# Mutating a minibinder against the Methanosarcina YhgE/Pip C-terminal domain protein

Target sequence: MVTCIGTAVAGSSADQVQAASLNVTRDGVNYISGQVQIAQTDNGEINQASKNNLKVVYDKDGNIKKVVARLDEEQQVDSWSNNGDNEIDTSSEQGFGISKIENGVNVDLYQLQHAAQTSDGTINQKQSAVVKVKLKENKEVVSVKLKQKQEVKSEQKQVIKYQKQV

Starting binder: SAEEAVAELRERIEAKLARLVEEYRRRGRASSSALIEFAREFLELARESAPDDDASVVQVKVRDGDDVGVVVTLRLFYYPPR

In silico complex, binder last:
């Protein structure tokens, strides 16, 4: 059944999560990641975009020299059916772990965002993660760099509505 | 075949997603723990089902009506030494 039985008066909401596990060893790279985006609006538009890239750079001998993983999620949720008072709820959470393993490194990460508002306007959610692993010629890990960023914006808009009296 | 394997993975993902969407509709939001648990289960399921040798991307887009959008993306990579 696809009946919207919401308890909210009006507005929009957006939730997204991304998680990844990157394992870089002398024997290769294993990368597993997932991204989930969920959004709701009572009268508006939903735009959802994501990016998930892995780049592996090899040296002349075929050994892994550098690994870069990038995850991005973005949602834009519009609502234009209600001009009442706005109540905004946002939250975000992220974490990561870097652990040394036999002949390599393992990197785990996650990011989670929630945003909701009750009035007309736009919710924008963005989150990104970048992991860079660099190895020496002898396949020893030289560095692991990780950057995570989260941004949530909520803008109340005047939705222009044209009504005719009947 | 590879097409059959992808179809089976898609069907299993959609089944797990249906539970999450149902909870979302009942509660009006997804909880942080539910989203993390779904992502963890989703990654585990994909790991069990994905091909061995290739970069695999499974994208399941479910849009049910004009007011709810759900996108799930999975990426699996294995790069052996050259």
């Amino acid at each position: 059944m696809v009946t919207c039985i919401g308890t909210a008066v009006a507005g929009s909401s957006a939730d997204q999560v991304q998680a990844a596990s990157l394992n870089v060893t002398r024997d290769g790279v294993n990368y597993i990641s997932g991204q989930v985006q969920i959004a709701q609006t009572d009268n508006g538009e939903i735009n959802q975009a994501s990016k998930n890239n892995l780049k592996v750079v090899y040296d002349k001998d075929g050994n892994i020299k550098k690994v870069v993983a990038r995850l991005d999620e973005e949602q834009q949720v519009d609502s234009w059916s209600n001009n009442g008072d706005n109540e905004i709820d946002t939250s975000s959470e992220q974490g990561f772990g870097i652990s040394k393993i036999e002949n390599g490194v393992n990197v785990d990460l996650y990011q989670l965002q929630h945003a909701a508002q009750t009035s007309d306007g736009t919710i924008n959610q963005k989150q990104s993660a970048v992991v860079k692993v660099k190895l020496k010629e002898n396949k020893e890990v030289v560095s692991v760099k990780l950057k995570q960023k989260q941004e949530v914006k909520s803008e109340q808009k005047q939705v222009i509505k044209y009504q005719k009296q009947v | 075949s590879a097409e059959e394997a992808v179809a089976e993975l898609r069907e299993r993902i959609e089944a797990k997603l249906a539970r999450l969407v149902e909870e979302y509709r009942r509660r009006g939001r997804a909880s942080s723990s539910a989203l993390i648990e779904f992502a963890r289960e989703f990654l585990e399921l994909a790991r069990e089902s994905a091909p061995d040798d290739d970069a695999s991307v499974v994208q399941v887009k479910v849009r049910d009506g004009d007011d709810v959008g759900v996108v799930v993306t999975l990426r699996l990579f294995y790069y052996p030494p050259r």

Nothing here was measured: every structure and every effect on binding is a computed prediction.

## 1. L20F/A39G

The thing to know about L20F/A39G is that it left predicted binding about the same. It put an aromatic ring in the binder's first helix and removed a methyl group from the second. Neither version settled into a reliable pose, so there were no contacts to compare, and the starting design remained the template.

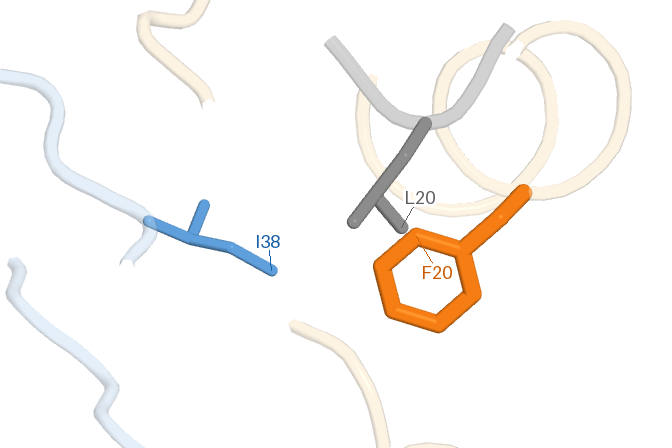
L20F near target Ile38, with the old side chain gray, the new one orange and target residues blue. The close-ups each come from a single predicted structure, whose polar contacts are dashed; the text counts only contacts that most of the models share.

## 2. L43Q/F77V

The binder was altered by L43Q/F77V. Its predicted grip tightened, and this became the template. A credible pose appeared, with Gln43 in the second helix resting on target Ala19 and hydrogen-bonding to the Ala20 backbone. Val77, in the binder's second strand, paired backbone to backbone with target Tyr31. Either mutation could have been responsible.

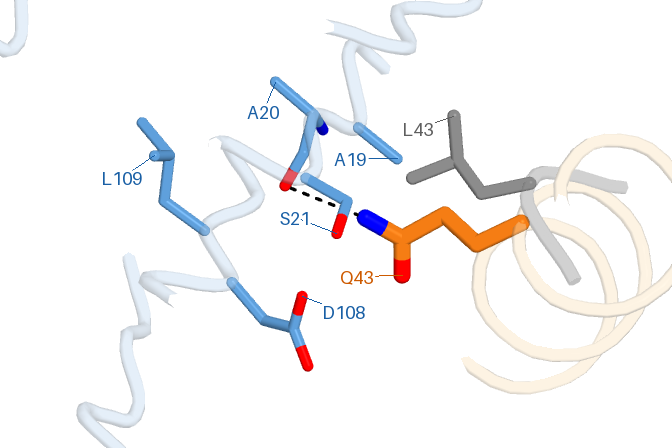
L43Q near target Ala19, Ala20 and Ser21, with the old binder laid onto the new pose.

## 3. Q43H/G69F

The Q43H/G69F mutant was predicted to bind about as tightly as the template, which stayed. His43 kept the bond to target Ala20 and traded Ala19 for Asp108, Leu109 and Tyr110. Strand position 69 kept its backbone pairing with target Ala39. Binder Tyr24 lost its hold on target Ala14 and Asp15, possibly cancelling the gains.

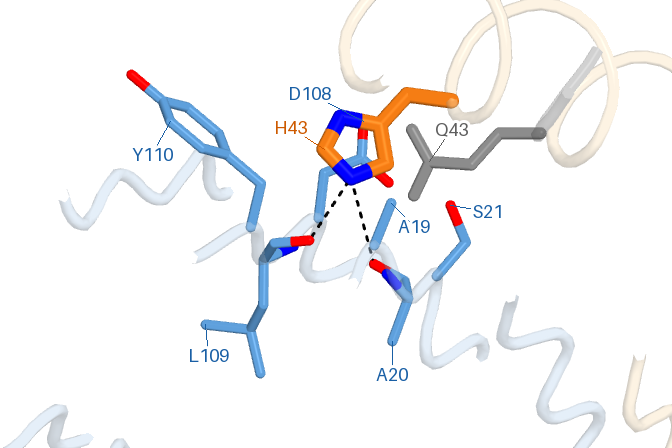
Q43H with target Ala19, Ala20, Asp108, Leu109 and Tyr110.

## 4. R29E/L35M/Y79F

R29E/L35M/Y79F weakened the modelled interaction and was dropped. No dependable pose remained. In the template, loop residue Arg29 formed a salt bridge with target Asp89, helical Leu35 lay against Asp15 and Val17, and strand residue Tyr79 against Leu54 and Val56. Placing an acid opposite Asp89 was the obvious suspect, though the mutations were not separated.

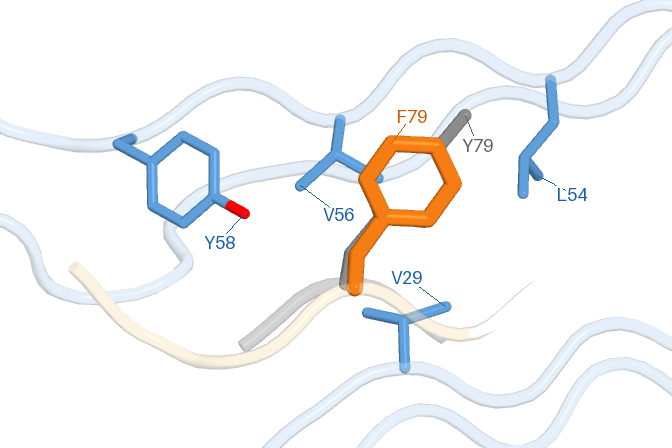
Y79F with target Val29, Leu54, Val56 and Tyr58.

## 5. G69E/R75H

G69E/R75H changed the binder's second strand. The computed grip became firmer, giving a new template. Both positions kept their backbone bonds, to target Ala39 and Ser33 respectively, although His75 gave up the arginine's bond to Asn52. Binder Thr73 gained contact with target Gln35. Replacing a flexible glycine may have steadied the strand, but Phe69 had brought no net gain in mutant 3, so the cause remained uncertain.

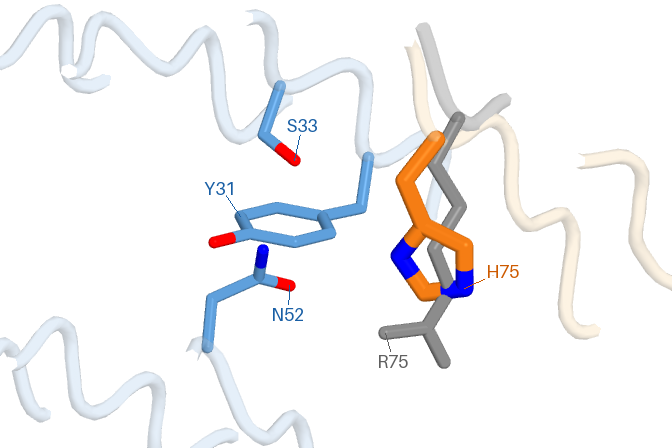
R75H with target Tyr31, Ser33 and Asn52.

## 6. Y24F/R82M

The Y24F/R82M mutant was expected to bind far less tightly than the template and was discarded. Its pose became unreliable. Tyr24, in the first helix, had hydrogen-bonded to target Ser13 and Asp15 while packing against Ile38 and Gln40. Terminal Arg82 had contacted target Tyr58 and Gly62. Phenylalanine keeps tyrosine's ring but lacks its hydroxyl, so lost hydrogen bonds were a plausible cause.

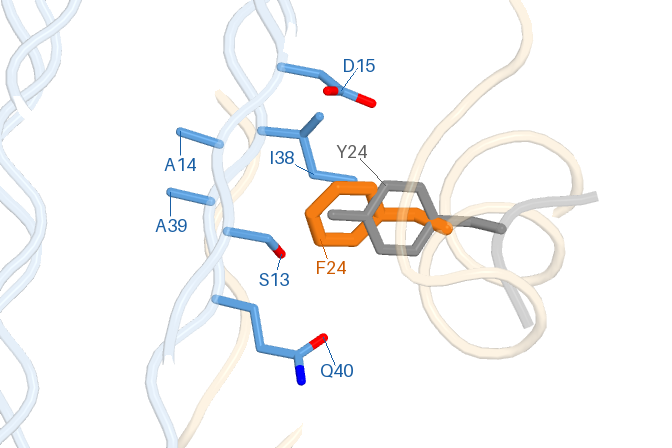
Y24F with target Ser13, Asp15, Ile38 and Gln40.

## 7. R29F/L76F

The main point about R29F/L76F is that it sharply weakened the predicted interaction, so the template stood. No convincing pose survived. Phenylalanine could not reproduce Arg29's salt bridge to target Asp89 or its hydrogen bond to Ser91. A ring at strand position 76 may also have fitted poorly where leucine had met target Ile32.

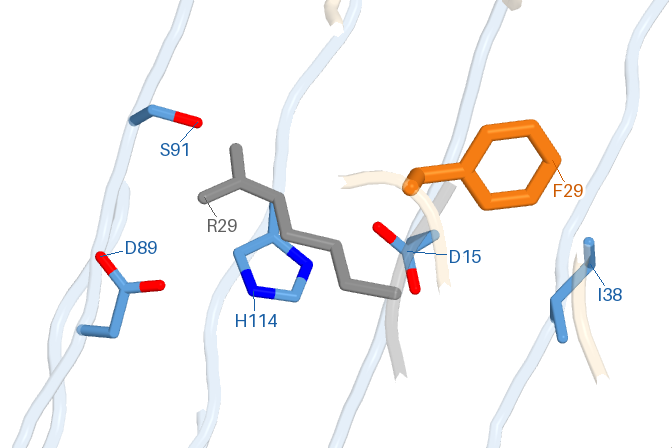
R29F with target Asp89, Ser91 and His114.

## 8. Y24V/R82L

With Y24V/R82L, the binder's modelled grip loosened greatly, and the mutant was set aside. Leu82 preserved the arginine's contacts with target Tyr58 and Gly62. Val24, however, reached only Ile38, losing the bonds to Ser13 and Asp15. Together with mutant 6, this suggested that tyrosine's reach and hydroxyl both mattered.

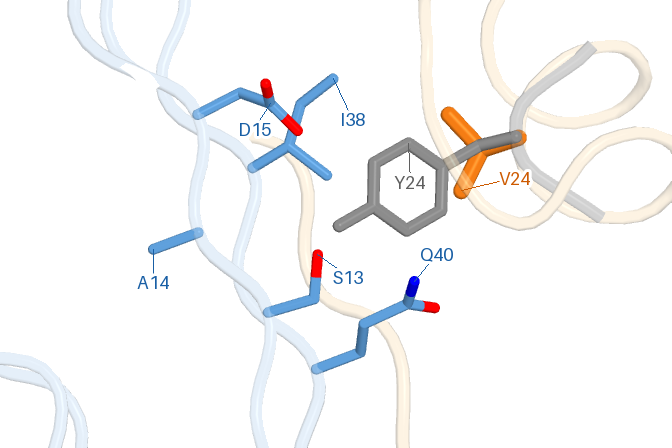
Y24V with target Ser13, Asp15, Ile38 and Gln40.

## 9. R47H/V70I/L76Y

The R47H/V70I/L76Y mutant was predicted to bind much more weakly than the template and went no further. It had no trustworthy pose. Previously, helical Arg47 and strand residue Leu76 both touched target Ile32, while Val70 met Ile38. Extra bulk at 70 or 76 may have disrupted strand pairing, but histidine's shorter reach at 47 could also have contributed.

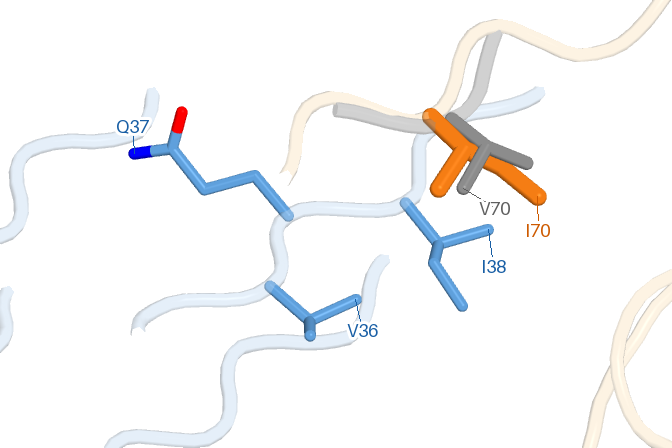
V70I with target Val36, Gln37 and Ile38.

## 10. R25E

What stood out about R25E was a large drop in predicted binding, which left the template in place. Arg25, in the first helix, had no steady target contact, and Glu25 only grazed target Thr7, so local contacts did not explain the result. The charge reversal may have acted indirectly, since neighboring binder Tyr24 lost its bond to target Asp15.

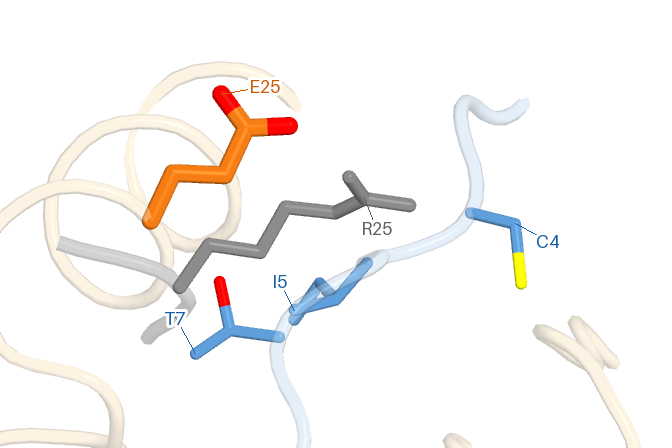
R25E with target Cys4, Ile5 and Thr7.

## 11. Y79V

Y79V shortened a side chain on the binder's strand. The predicted grip tightened, and this mutant became the template. Val79 kept the backbone bond to target Val29 and the packing on Val56. It let go of Leu54, which binder Val77 picked up along with Tyr31. Valine favors strands, and its smaller size may have let its neighbor settle closer.

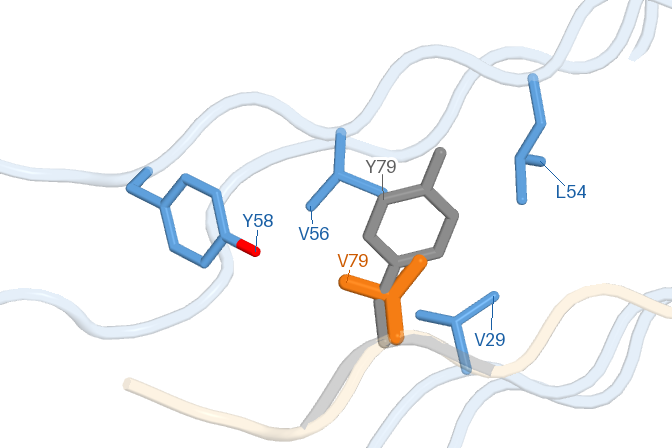
Y79V with target Val29, Leu54, Val56 and Tyr58.

## 12. Q43M/V70A

The Q43M/V70A mutant was expected to bind more tightly than the template and replaced it. Met43 gave up glutamine's hydrogen bond to the target Ile32 backbone, but kept packing on Ala19, Ala20 and Ile32 and extended to Ser33 and Gly34. A flexible, nonpolar chain seemed to suit this patch of mostly small residues. Ala70 still reached target Ile38 and may have shared the credit.

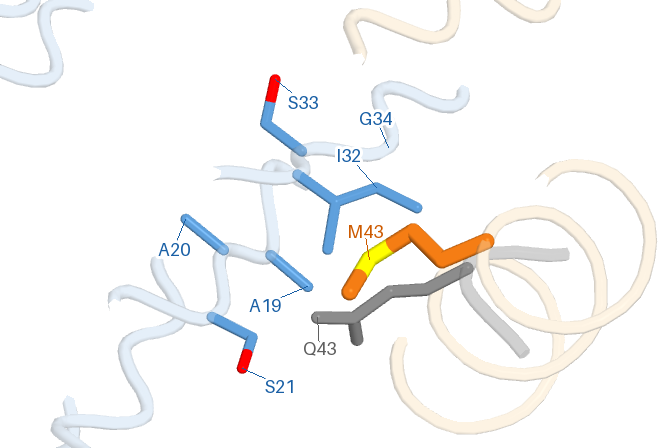
Q43M with target Ala19, Ala20, Ile32, Ser33 and Gly34.

## 13. L35I/Y78R

The upshot of L35I/Y78R was a weaker computed interaction, so it was not kept. Ile35 touched the same target residues as leucine: Asp15, Val17 and Leu112. On the strand, Arg78 hydrogen-bonded to target Asn30 but lost tyrosine's packing there and its bond to the Asp27 backbone. That exchange may have been costly, as may isoleucine's poorer fit in a helix.

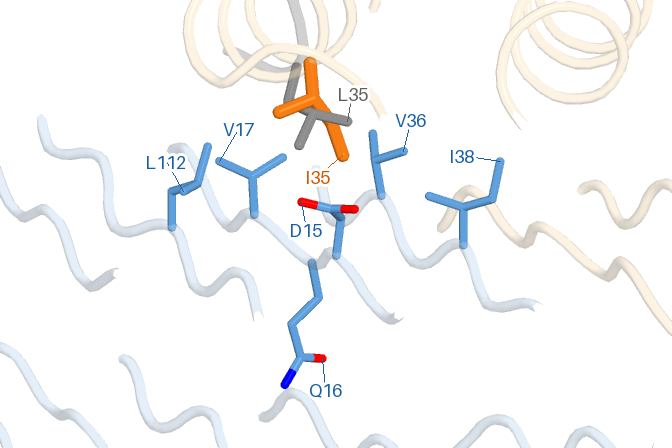
L35I with target Asp15, Val17 and Leu112.

## 14. R25Q/A70G

The binder was next given R25Q/A70G. Its modelled hold slackened, and the template was retained. Position 25 merely brushed target Gln40 before and after. Gly70 lost alanine's packing on target Ile38 and probably made the strand floppier, although mutant 10 had shown that position 25 could matter without close contacts.

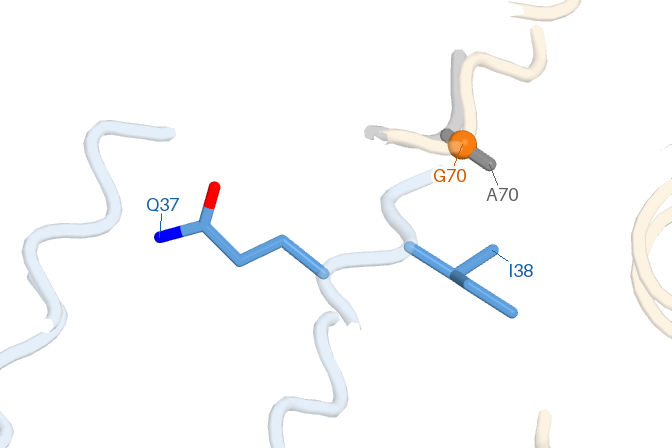
A70G with target Gln37 and Ile38.

## 15. A30Y/V71T/V77W

The A30Y/V71T/V77W mutant was predicted to bind more tightly than the template and was carried forward. In the loop, Ala30 had scarcely reached target Asp15, whereas Tyr30 bonded to it through its own backbone and packed on Ile38. Thr71 kept the strand pairing with target Gln37. Trp77 added target Asn52 and Asn53 to valine's contacts with Tyr31 and Leu54. Both rings plausibly helped by covering more surface, though neither was tested alone.

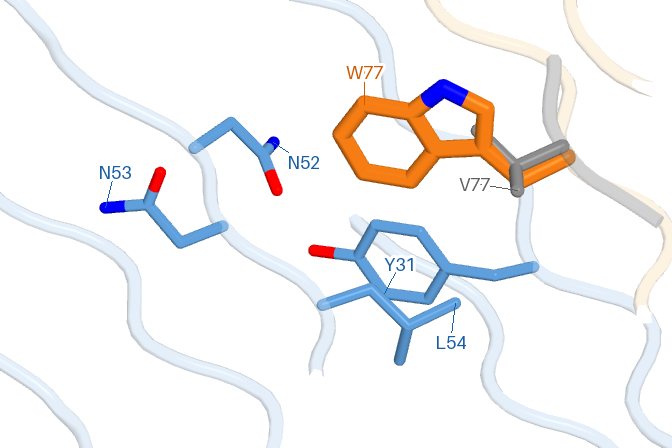
V77W with target Tyr31, Asn52, Asn53 and Leu54.

## What this target wants from a binder

Mutant 15 was the best design, with a confidently modelled interface and far better predicted binding than the start. It carried A30Y/L43M/G69E/V70A/V71T/R75H/F77W/Y79V.

Final sequence: SAEEAVAELRERIEAKLARLVEEYRRRGRYSSSALIEFAREFMELARESAPDDDASVVQVKVRDGDDVEATVTLHLWYVPPR

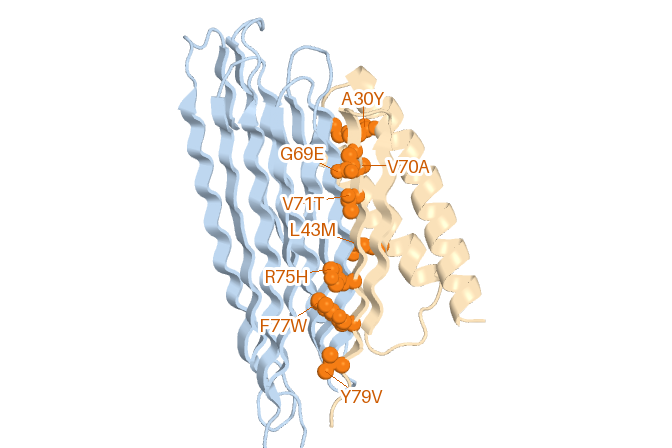
The final complex, with the target pale blue, the binder pale orange and side chains that differ from the start as orange spheres.

The predictions favored a binder strand whose odd-numbered residues from 67 to 79 paired with the target backbone from Thr41 back to Val29. Along that strand, they favored alanine at 70 against target Ile38, leucine at 76 against Ile32, tryptophan at 77 over Tyr31 and Leu54, tyrosine at 78 beside Asn30, and a compact valine at 79 against Val56.

Elsewhere, the preferred polar anchors were binder Tyr24, bonded to target Ser13 and Asp15, and Arg29, paired with Asp89. Binder Tyr30 on target Ile38, Leu35 on Val17 and Met43 across Ala19, Ala20 and Ile32 supplied packing.

The models argued against losing the hydroxyl at binder position 24 or the positive charge at 29, and against an acid at 25, glycine or isoleucine at 70, and aromatic rings at 76. Only Y79V and R25E were tested singly, so the other preferences remained inferences from combined mutations.